# A helical minibinder against an alphaproteobacterial response regulator

The starting design was a four-helix minibinder of 84 residues, directed at a response regulator from Alphaproteobacteria, possibly a single domain of that protein.

Target sequence: MLRVICGHVQEDFRVPDDILISVIDDDESLCLAMVGLIRSFGYRASGHGSAEAFLRSGEMARARCIVTDIHMAGLNGLELKQLLDEQECHVPVIMMTARTEEALLMRARESGALCLLQKPFPADALIGWIDKALAT

Starting binder sequence: QSADEMLADAFRKNPEALQLYAEFLKAELEAGIEGERAERYERRFVELLSELTRAKEEGASEREIEEGREKVLELIREIRRAGQ

Folding the sequences together gives this model.
Amino acid sequence: MLRVICGHVQEDFRVPDDILISVIDDDESLCLAMVGLIRSFGYRASGHGSAEAFLRSGEMARARCIVTDIHMAGLNGLELKQLLDEQECHVPVIMMTARTEEALLMRARESGALCLLQKPFPADALIGWIDKALAT
Amino acid sequence: QSADEMLADAFRKNPEALQLYAEFLKAELEAGIEGERAERYERRFVELLSELTRAKEEGASEREIEEGREKVLELIREIRRAGQ
């Protein structure tokens, strides 16, 4: 369920079963932690170590929200967002970064991302933005 | 209360819970710990994180909160040693 949590799936009966949140971060432990966090709030979640892995998964067609790191080897988060736009995928995208440069913030805003979260961030900030993404 | 519910409660109430959880998972991954051993460490982690979260919620002293945090960090160090 939560993976490290050794879970049996127990709480799915009371939450929307088809809401999938896709998490993309090449920091494996943080990616797993965010997936666990999102699942603990009742959503389905999956993690991917790269934008390419996410694209191969087919989740672009099913995800209701995408949470992606900006700085990744291969396709970065801004390039991923551009590719989603080119394919007319309008799933809300939450971006994450460890950097605070004003130019980066402007590029993320111009990309049409829902928001940019600065790492480290508290769990309720991520969940709050996911809830907002789903409410639109 | 299940482990999932305890984690969710900690995430709601403790701003550092996500980072501590990520460090715990990192230690397990680096140590190659899986299966029943991982399950036992996870139960201990969730219990300690819940104790820390409760202390913060009840307004415990900074010293008591630091002691609770240190218990979590010591478990993480124990996990790393187990992988050597």
């Amino acid at each position: 369920m939560l993976r490290v949590i050794c879970g049996h799936v127990q709480e799915d009966f009371r939450v929307p079963d088809d809401i999938l949140i896709s998490v993309i971060d090449d920091d494996e432990s943080l990616c797993l932690a965010m997936v666990g966090l999102i699942r603990s709030f009742g959503y389905r979640a999956s993690g991917h170590g790269s934008a390419e892995a996410f694209l191969r998964s087919g989740e672009m067609a099913r995800a209701r929200c995408i949470v992606t790191d900006i700085h990744m080897a291969g396709l970065n988060g801004l390039e991923l967002k551009q590719l989603l736009d080119e394919q007319e995928c309008h799933v809300p995208v939450i971006m994450m970064t460890a950097r605070t440069e004003e130019a980066l913030l402007m590029r993320a805003r111009e990309s049409g991302a829902l928001c940019l979260l600065q790492k480290p961030f508290p769990a309720d900030a991520l969940i709050g933005w996911i809830d907002k993404a789903l409410a639109t | 209360q299940s482990a999932d519910e305890m984690l969710a409660d900690a995430f709601r109430k403790n701003p550092e819970a996500l980072q501590l959880y990520a460090e715990f998972l990192k230690a397990e991954l680096e140590a190659g710990i899986e299966g029943e051993r991982a399950e036992r460490y996870e139960r201990r982690f969730v219990e300690l994180l819940s104790e820390l979260t409760r202390a913060k919620e009840e307004g415990a002293s900074e010293r008591e909160i630091e002691e609770g945090r240190e218990k979590v960090l010591e478990l993480i160090r124990e996990i790393r040693r187990a992988g050597q």

The binder's second helix made most of the interface. Its Leu18 lay against target Ala33, Leu37, Phe121 and Ala123, while Tyr21, Ala22, Leu25, Lys26 and Leu29 followed the helical target surface from Glu28 to Ala33. From the binder's first helix, Ala8, Phe11 and Arg12 together covered target Leu37, Ser40, Phe41 and Ala123. Binder Leu7 and Glu42 reached target Ile5.

All structures here were computer models, and every effect on binding was predicted from them rather than measured. Each mutant carried substitutions in the binder and was compared with the running best, initially the starting design.

## Gln19Trp and Lys71Arg

Neither Gln19, in the second helix, nor Lys71, in the fourth, had a persistent contact with the target. The double mutant outperformed the starting design in silico by a wide margin and became the running best.

Trp19 lay against target Leu30, Lys119, Pro120 and Phe121 and formed a hydrogen bond to the backbone of Phe121. The binder shifted, bringing its Leu18 onto target Met34, while its Ala8 left target Ser40 and its Phe11 left target Phe41. An indole offers both a broad nonpolar face and an NH donor, which suits a loop with exposed backbone. Since Arg71 made no lasting contact, tryptophan was the likelier source of the gain, although it was not tested alone.

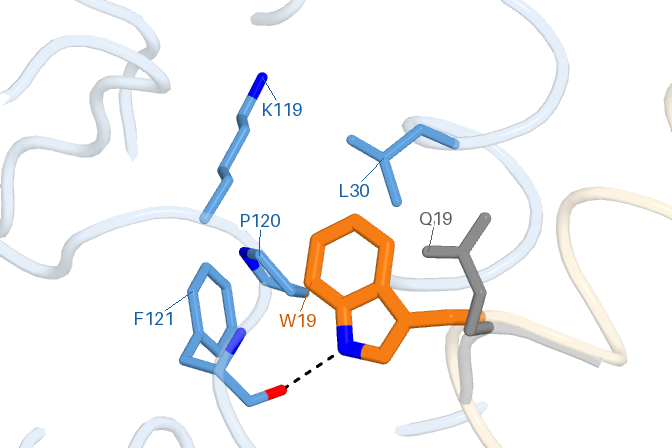
Gln19Trp beside target Leu30, Lys119, Pro120 and Phe121, with the old side chain in gray, the new one in orange and target residues in blue. Throughout, dashed lines are the polar contacts of just the one model drawn; only those that persist from model to model count as bonds in the text.

## Leu25His

Leu25, in the second helix, now touched target Ser29, Leu32 and Ala33. Histidine was predicted to improve binding and was carried forward.

His25 kept the same neighbours, but the binder shifted again: its Asp4 met target Ser40, and its Ala8 met target Ser40 and Phe41. A flat, partly polar ring may have suited this mixed surface and let the first helix settle more closely.

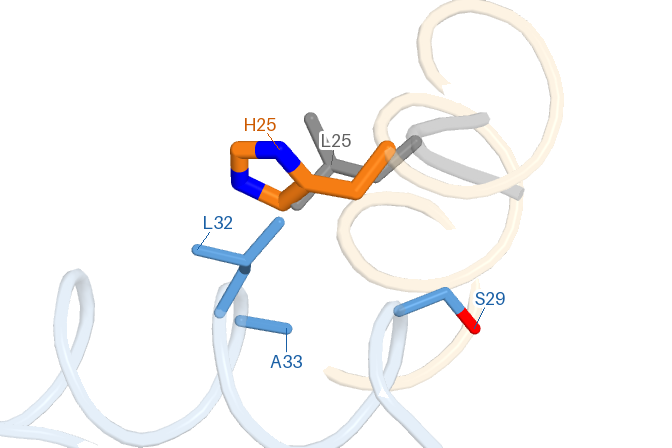
Leu25His with target Ser29, Leu32 and Ala33.

## Glu28Leu

Binder Glu28 belonged to the second helix but did not engage the target. The leucine mutant underperformed badly in silico and was discarded. Leu28 did not engage the target either, so the contacts offered no explanation. Removing a charge may have affected the binder's own structure.

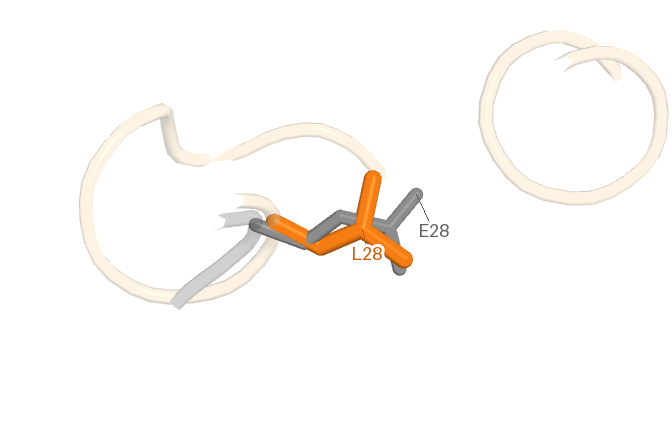
Glu28Leu, with no target residue near enough to be drawn.

## Leu18Phe and Tyr21His

Leu18 sat among target Ala33, Leu37, Phe121 and Ala123, and Tyr21 covered target Ala33 and Gly36. Changing both was predicted to impair binding severely, and the mutant could not be placed reliably. Phenylalanine may have crowded the hydrophobic patch, or histidine may have covered less than tyrosine did; the effects could not be separated.

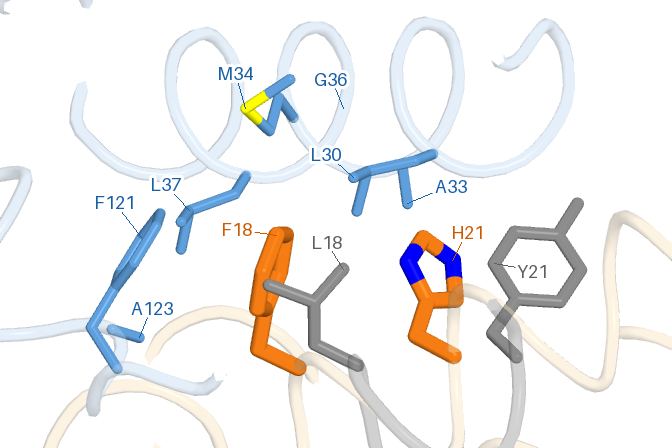
Leu18Phe and Tyr21His with target residues including Ala33, Gly36, Leu37 and Phe121.

## Leu7Ile, Phe11Val and Lys26Ile

By this stage Leu7 only grazed target Ser40. Phe11 contacted target Leu37, Phe41 and Ala123, and Lys26 rested on target Ser29. This mutant fell far below the running best in silico, and its position on the target was uncertain. Valine lacks the reach of a phenyl ring, and all three new residues were β-branched, a shape less favorable in helices. Either factor could have contributed.

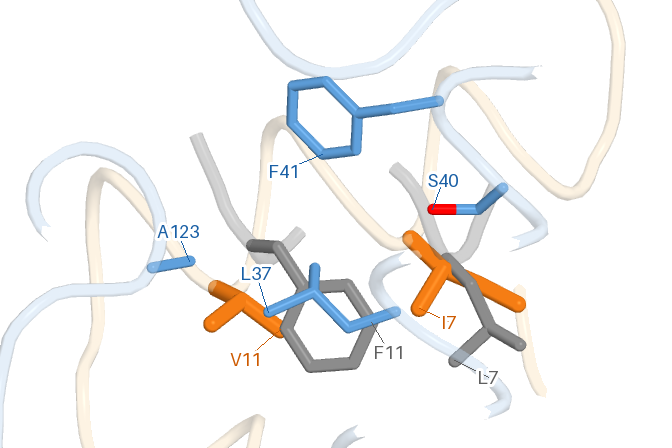
Phe11Val and Leu7Ile with target Leu37, Ser40, Phe41 and Ala123.

## His25Phe, Leu29Arg and Arg71Lys

His25 touched target Ser29, Leu32 and Ala33, and binder Leu29 touched target Glu28, Ser29 and Leu32. Arg71, here returned to lysine, lay outside the interface. The prediction was a large impairment of binding.

Phe25 retained the histidine's partners. Arg29 formed a salt bridge with target Glu28 but gave up target Ser29 and Leu32, and binder Lys26 also lost target Ser29. An exposed ion pair may have been poor compensation for that packing, though the other substitutions could have shared the blame.

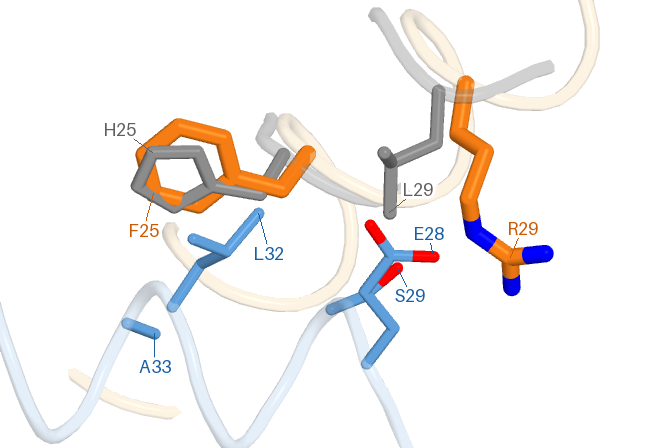
His25Phe and Leu29Arg with target Glu28, Ser29, Leu32 and Ala33.

## Leu7Met and Leu29Glu

Leu7 brushed target Ser40, whereas Leu29 lay against target Glu28, Ser29 and Leu32. The pair greatly underperformed in silico, yielding no dependable model of the complex. Glutamate was the more plausible cause, since it would replace nonpolar packing with a negative charge beside target Glu28, but it was not examined separately.

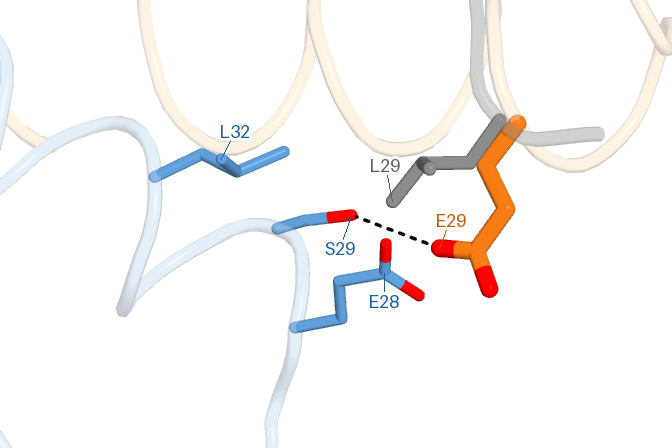
Leu29Glu with target Glu28, Ser29 and Leu32.

## Glu70Gln

Glu70, in the fourth helix, had no regular partner on the target. Its replacement by the neutral amide was predicted to impair binding and was not kept. Gln70 also stayed clear of the target, leaving the loss unexplained by contacts.

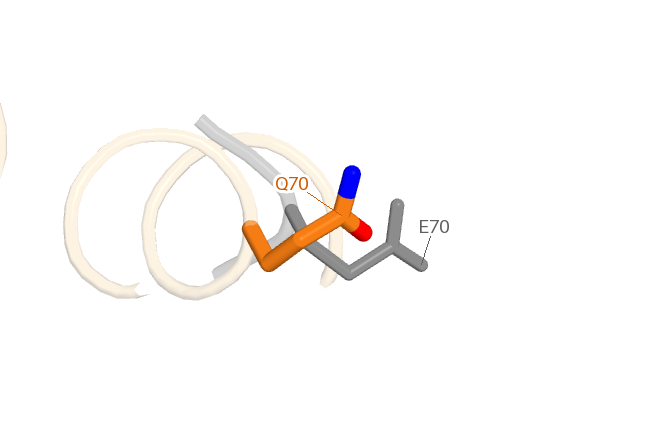
Glu70Gln, with no target residue within drawing range.

## Tyr21Ser

The ring of Tyr21 spanned target Ala33 and Gly36. With serine in its place, the design underperformed sharply in silico.

Ser21 only skimmed target Ala33, and the losses spread: binder Asp4 left target Ser40, Phe11 left target Phe41, and Leu18 left target Ala123. Alanine and glycine leave a flat stretch on a helix that a ring can cover but serine can hardly reach. Tyrosine probably steadied the surrounding interface as well.

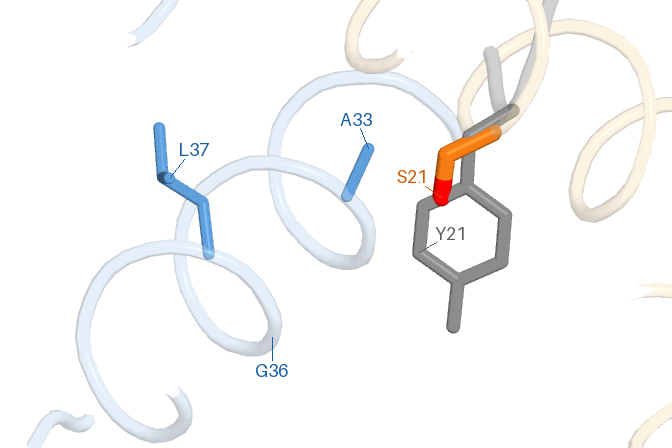
Tyr21Ser with target Ala33, Gly36 and Leu37.

## Leu29Phe

Binder Leu29 met target Glu28, Ser29 and Leu32 at one end of the interface. Phenylalanine alone was predicted to impair binding greatly, and no convincing bound arrangement emerged. Hydrophobicity was apparently not sufficient here; a rigid ring may have fitted less well than leucine's compact, branched side chain.

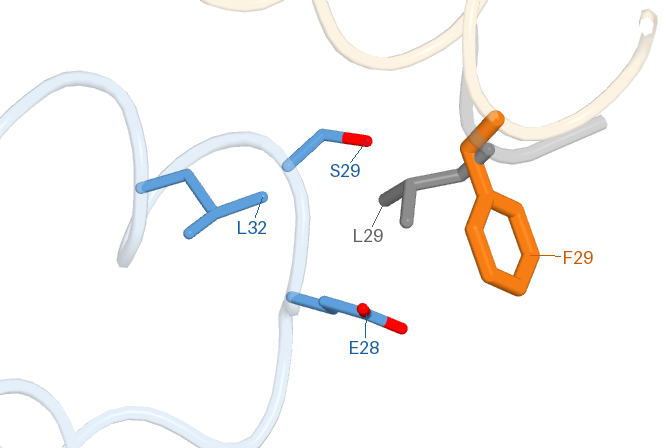
Leu29Phe with target Glu28, Ser29 and Leu32.

## Gln1Pro, Glu39Asp and Ile76Tyr

Gln1 at the amino terminus, Glu39 in the third helix and Ile76 in the fourth all lacked stable target contacts. Their joint replacement outperformed the running best in silico, and all three substitutions were carried forward. The new residues also remained outside the interface. An effect on the binder's fold was possible, but the contacts neither explained the gain nor singled out a substitution.

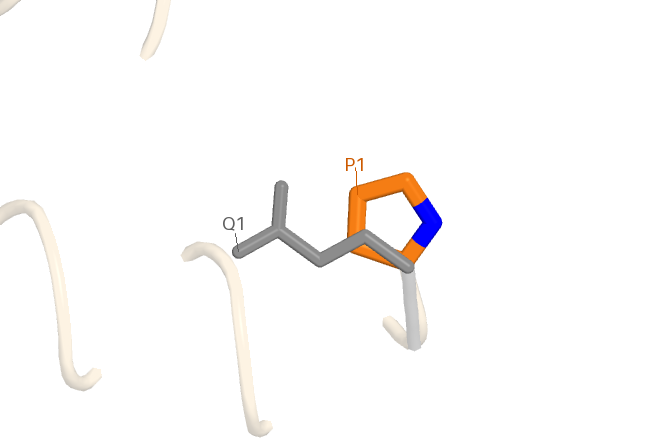
Gln1Pro, with no target residue close enough to appear.

## Leu29Tyr

Leu29 still rested against target Glu28, Ser29 and Leu32. A large loss of binding was predicted for the tyrosine mutant.

Tyr29 retained only a glancing contact with target Glu28. Binder Lys26 gained a backbone hydrogen bond to target Ser29, but binder Leu18 lost target Ala123. As with phenylalanine, the ring seemed unable to reproduce leucine's fit.

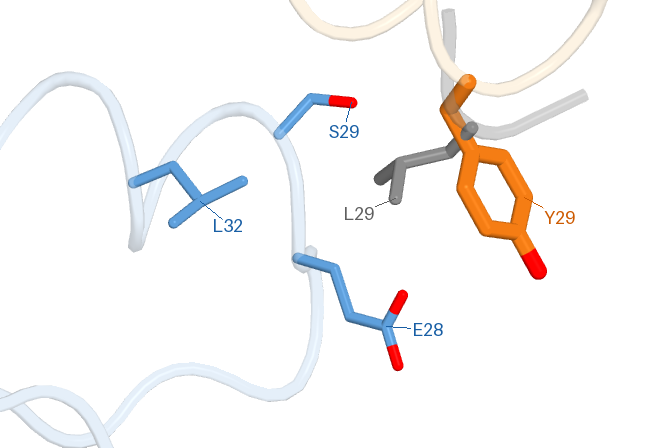
Leu29Tyr with target Glu28, Ser29 and Leu32.

## Phe11Pro, Ala22Pro and Leu29Trp

Phe11 contacted target Leu37, Phe41 and Ala123; Ala22 contacted target Leu30; and Leu29 contacted target Glu28, Ser29 and Leu32. The mutant heavily underperformed in silico and had no trustworthy placement. Proline lacks the backbone NH needed for helical hydrogen bonding, so both interface helices may have been distorted. Tryptophan also put a still larger ring where smaller ones had fared poorly.

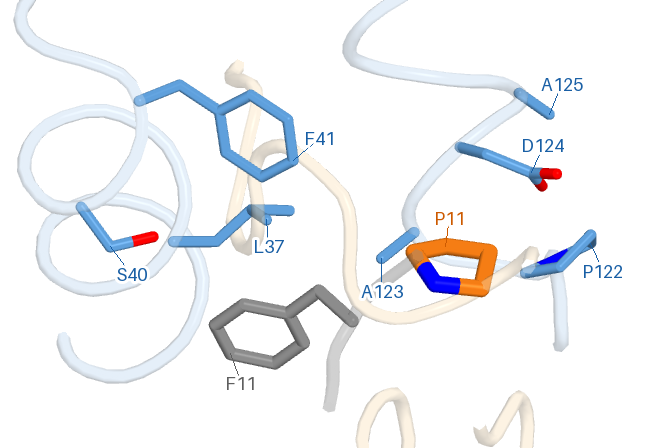
Phe11Pro laid onto the earlier design's pose, with target residues including Leu37, Phe41 and Ala123.

## Pro15Ile and Lys26Gln

Pro15, in the loop between the first two helices, lightly touched target Pro122, and Lys26 lay on target Ser29. Together these substitutions were predicted to impair binding.

Ile15 remained marginal. Gln26 kept the contact with target Ser29 and added a hydrogen bond to it, but binder Trp19 lost its packing against target Phe121. Removing the proline may have loosened the approach to the second helix, although neither substitution was tested alone.

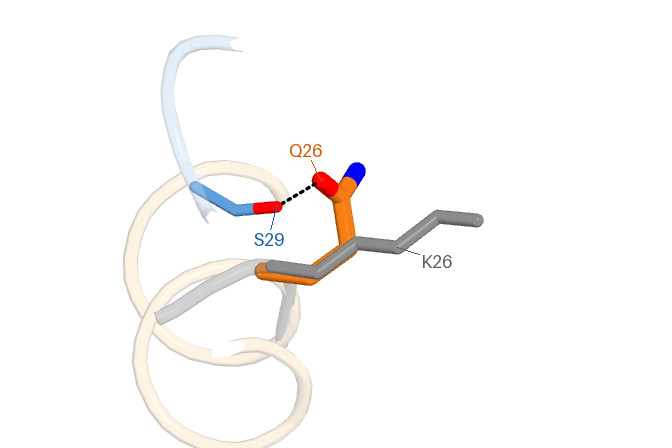
Lys26Gln with target Ser29.

## Phe11Gln, Tyr21Leu and Ala22Asp

Phe11 covered target Leu37, Phe41 and Ala123, Tyr21 covered target Ala33 and Gly36, and Ala22 faced target Leu30. This combination underperformed by a wide margin in silico, and its binding mode was unresolved. It removed two aromatic rings and set a charge beside a target leucine, any of which could have weakened the nonpolar packing.

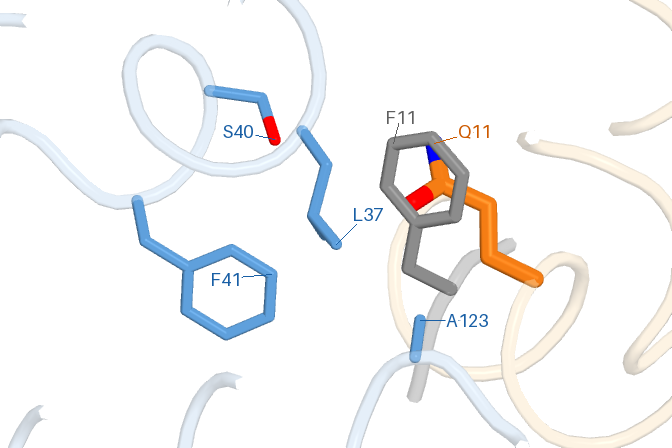
Phe11Gln laid onto the earlier design's pose, with target Leu37, Ser40, Phe41 and Ala123.

## Ala8Ser, Phe11Tyr and Tyr21Trp

Ala8 adjoined target Ser40 and Phe41, Phe11 met target Leu37, Phe41 and Ala123, and Tyr21 met target Ala33 and Gly36. Binding was predicted to be much impaired, with no reliable model of the complex. Each change was chemically conservative, but two added hydroxyls and a larger ring may together have been too much for closely fitted, mainly nonpolar sites.

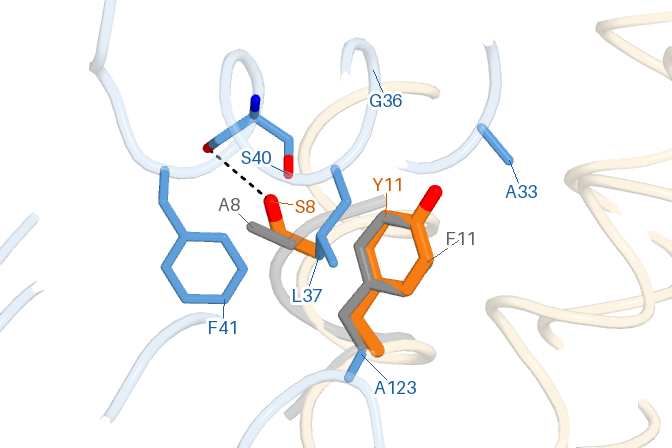
Phe11Tyr and Ala8Ser with target residues including Leu37, Ser40, Phe41 and Ala123.

## Glu58Arg

Glu58, in the third helix, made no sustained contact with the target. The arginine mutant performed about the same in silico, and the running best was retained. Arg58 also stayed off the interface, consistent with a position tolerant of charge reversal.

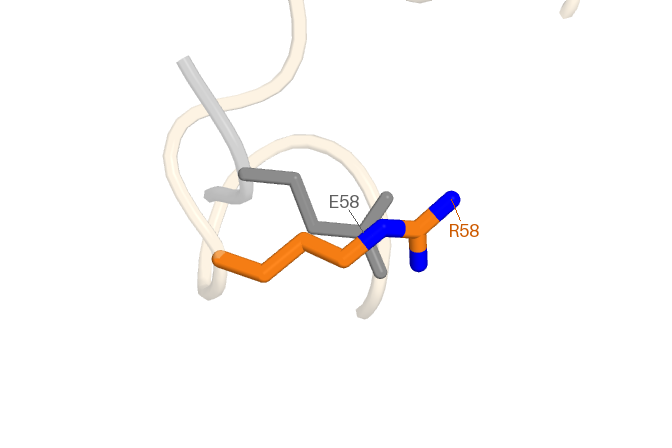
Glu58Arg, with no target residue near enough to be shown.

## Arg12Val and Ala22Met

Arg12 leaned on target Phe41, and Ala22 on target Leu30. The double substitution was predicted to impair binding and was set aside.

Val12 still touched target Phe41, and Met22 reached target Ser29 as well as Leu30. Methionine may have crowded a close approach between helices, or valine may have suited the first helix less well. The contacts did not decide between these readings.

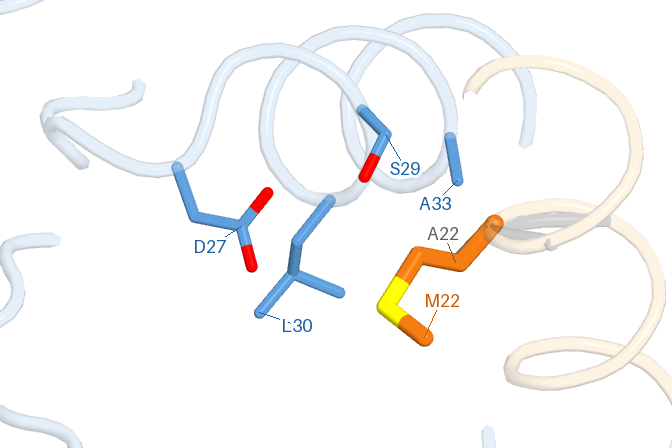
Ala22Met with target Asp27, Ser29, Leu30 and Ala33.

## The final design

The best design overall combined Gln1Pro, Gln19Trp, Leu25His, Glu39Asp, Lys71Arg and Ile76Tyr. It far outperformed the starting design in silico, and its interface was modelled with confidence.

Final binder sequence: PSADEMLADAFRKNPEALWLYAEFHKAELEAGIEGERADRYERRFVELLSELTRAKEEGASEREIEEGRERVLELYREIRRAGQ

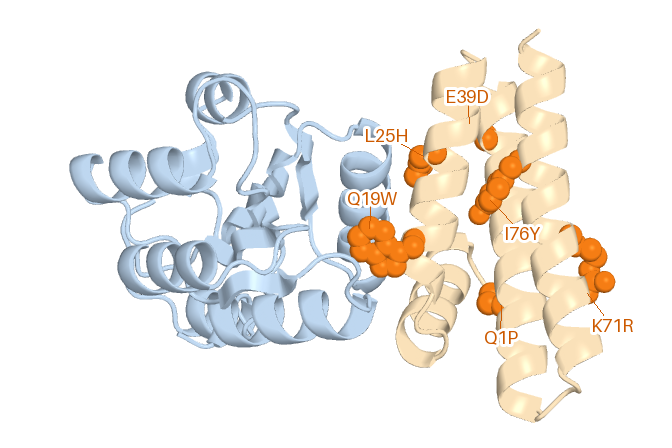
The final complex, with the target in pale blue, the binder in pale orange and side chains that differ from the start as orange spheres.

## What the target wants from a binder

The predictions favored close, mostly nonpolar packing along the target surface from Glu28 to Phe41, extended onto the Lys119 to Phe121 loop. Binder Trp19 supplied that extension and a hydrogen bond to the target backbone. Binder Leu18 and Phe11 covered the hydrophobic patch around target Leu37 and Ala123, with small alanines at positions 8 and 22 alongside. The preferences at these five positions were inferred from combined substitutions.

Single substitutions gave firmer guidance. Binder position 21 favored tyrosine over serine for covering target Ala33 and Gly36, and position 25 favored histidine over leucine. Position 29 favored leucine beside target Leu32: aromatic replacements fared poorly, as did mutants carrying a charge there.

The predictions argued against proline within the interface helices, and against trading established packing for a lone salt bridge or hydrogen bond. They also favored keeping binder Glu28 and Glu70, so a position outside the interface could not be assumed free to change.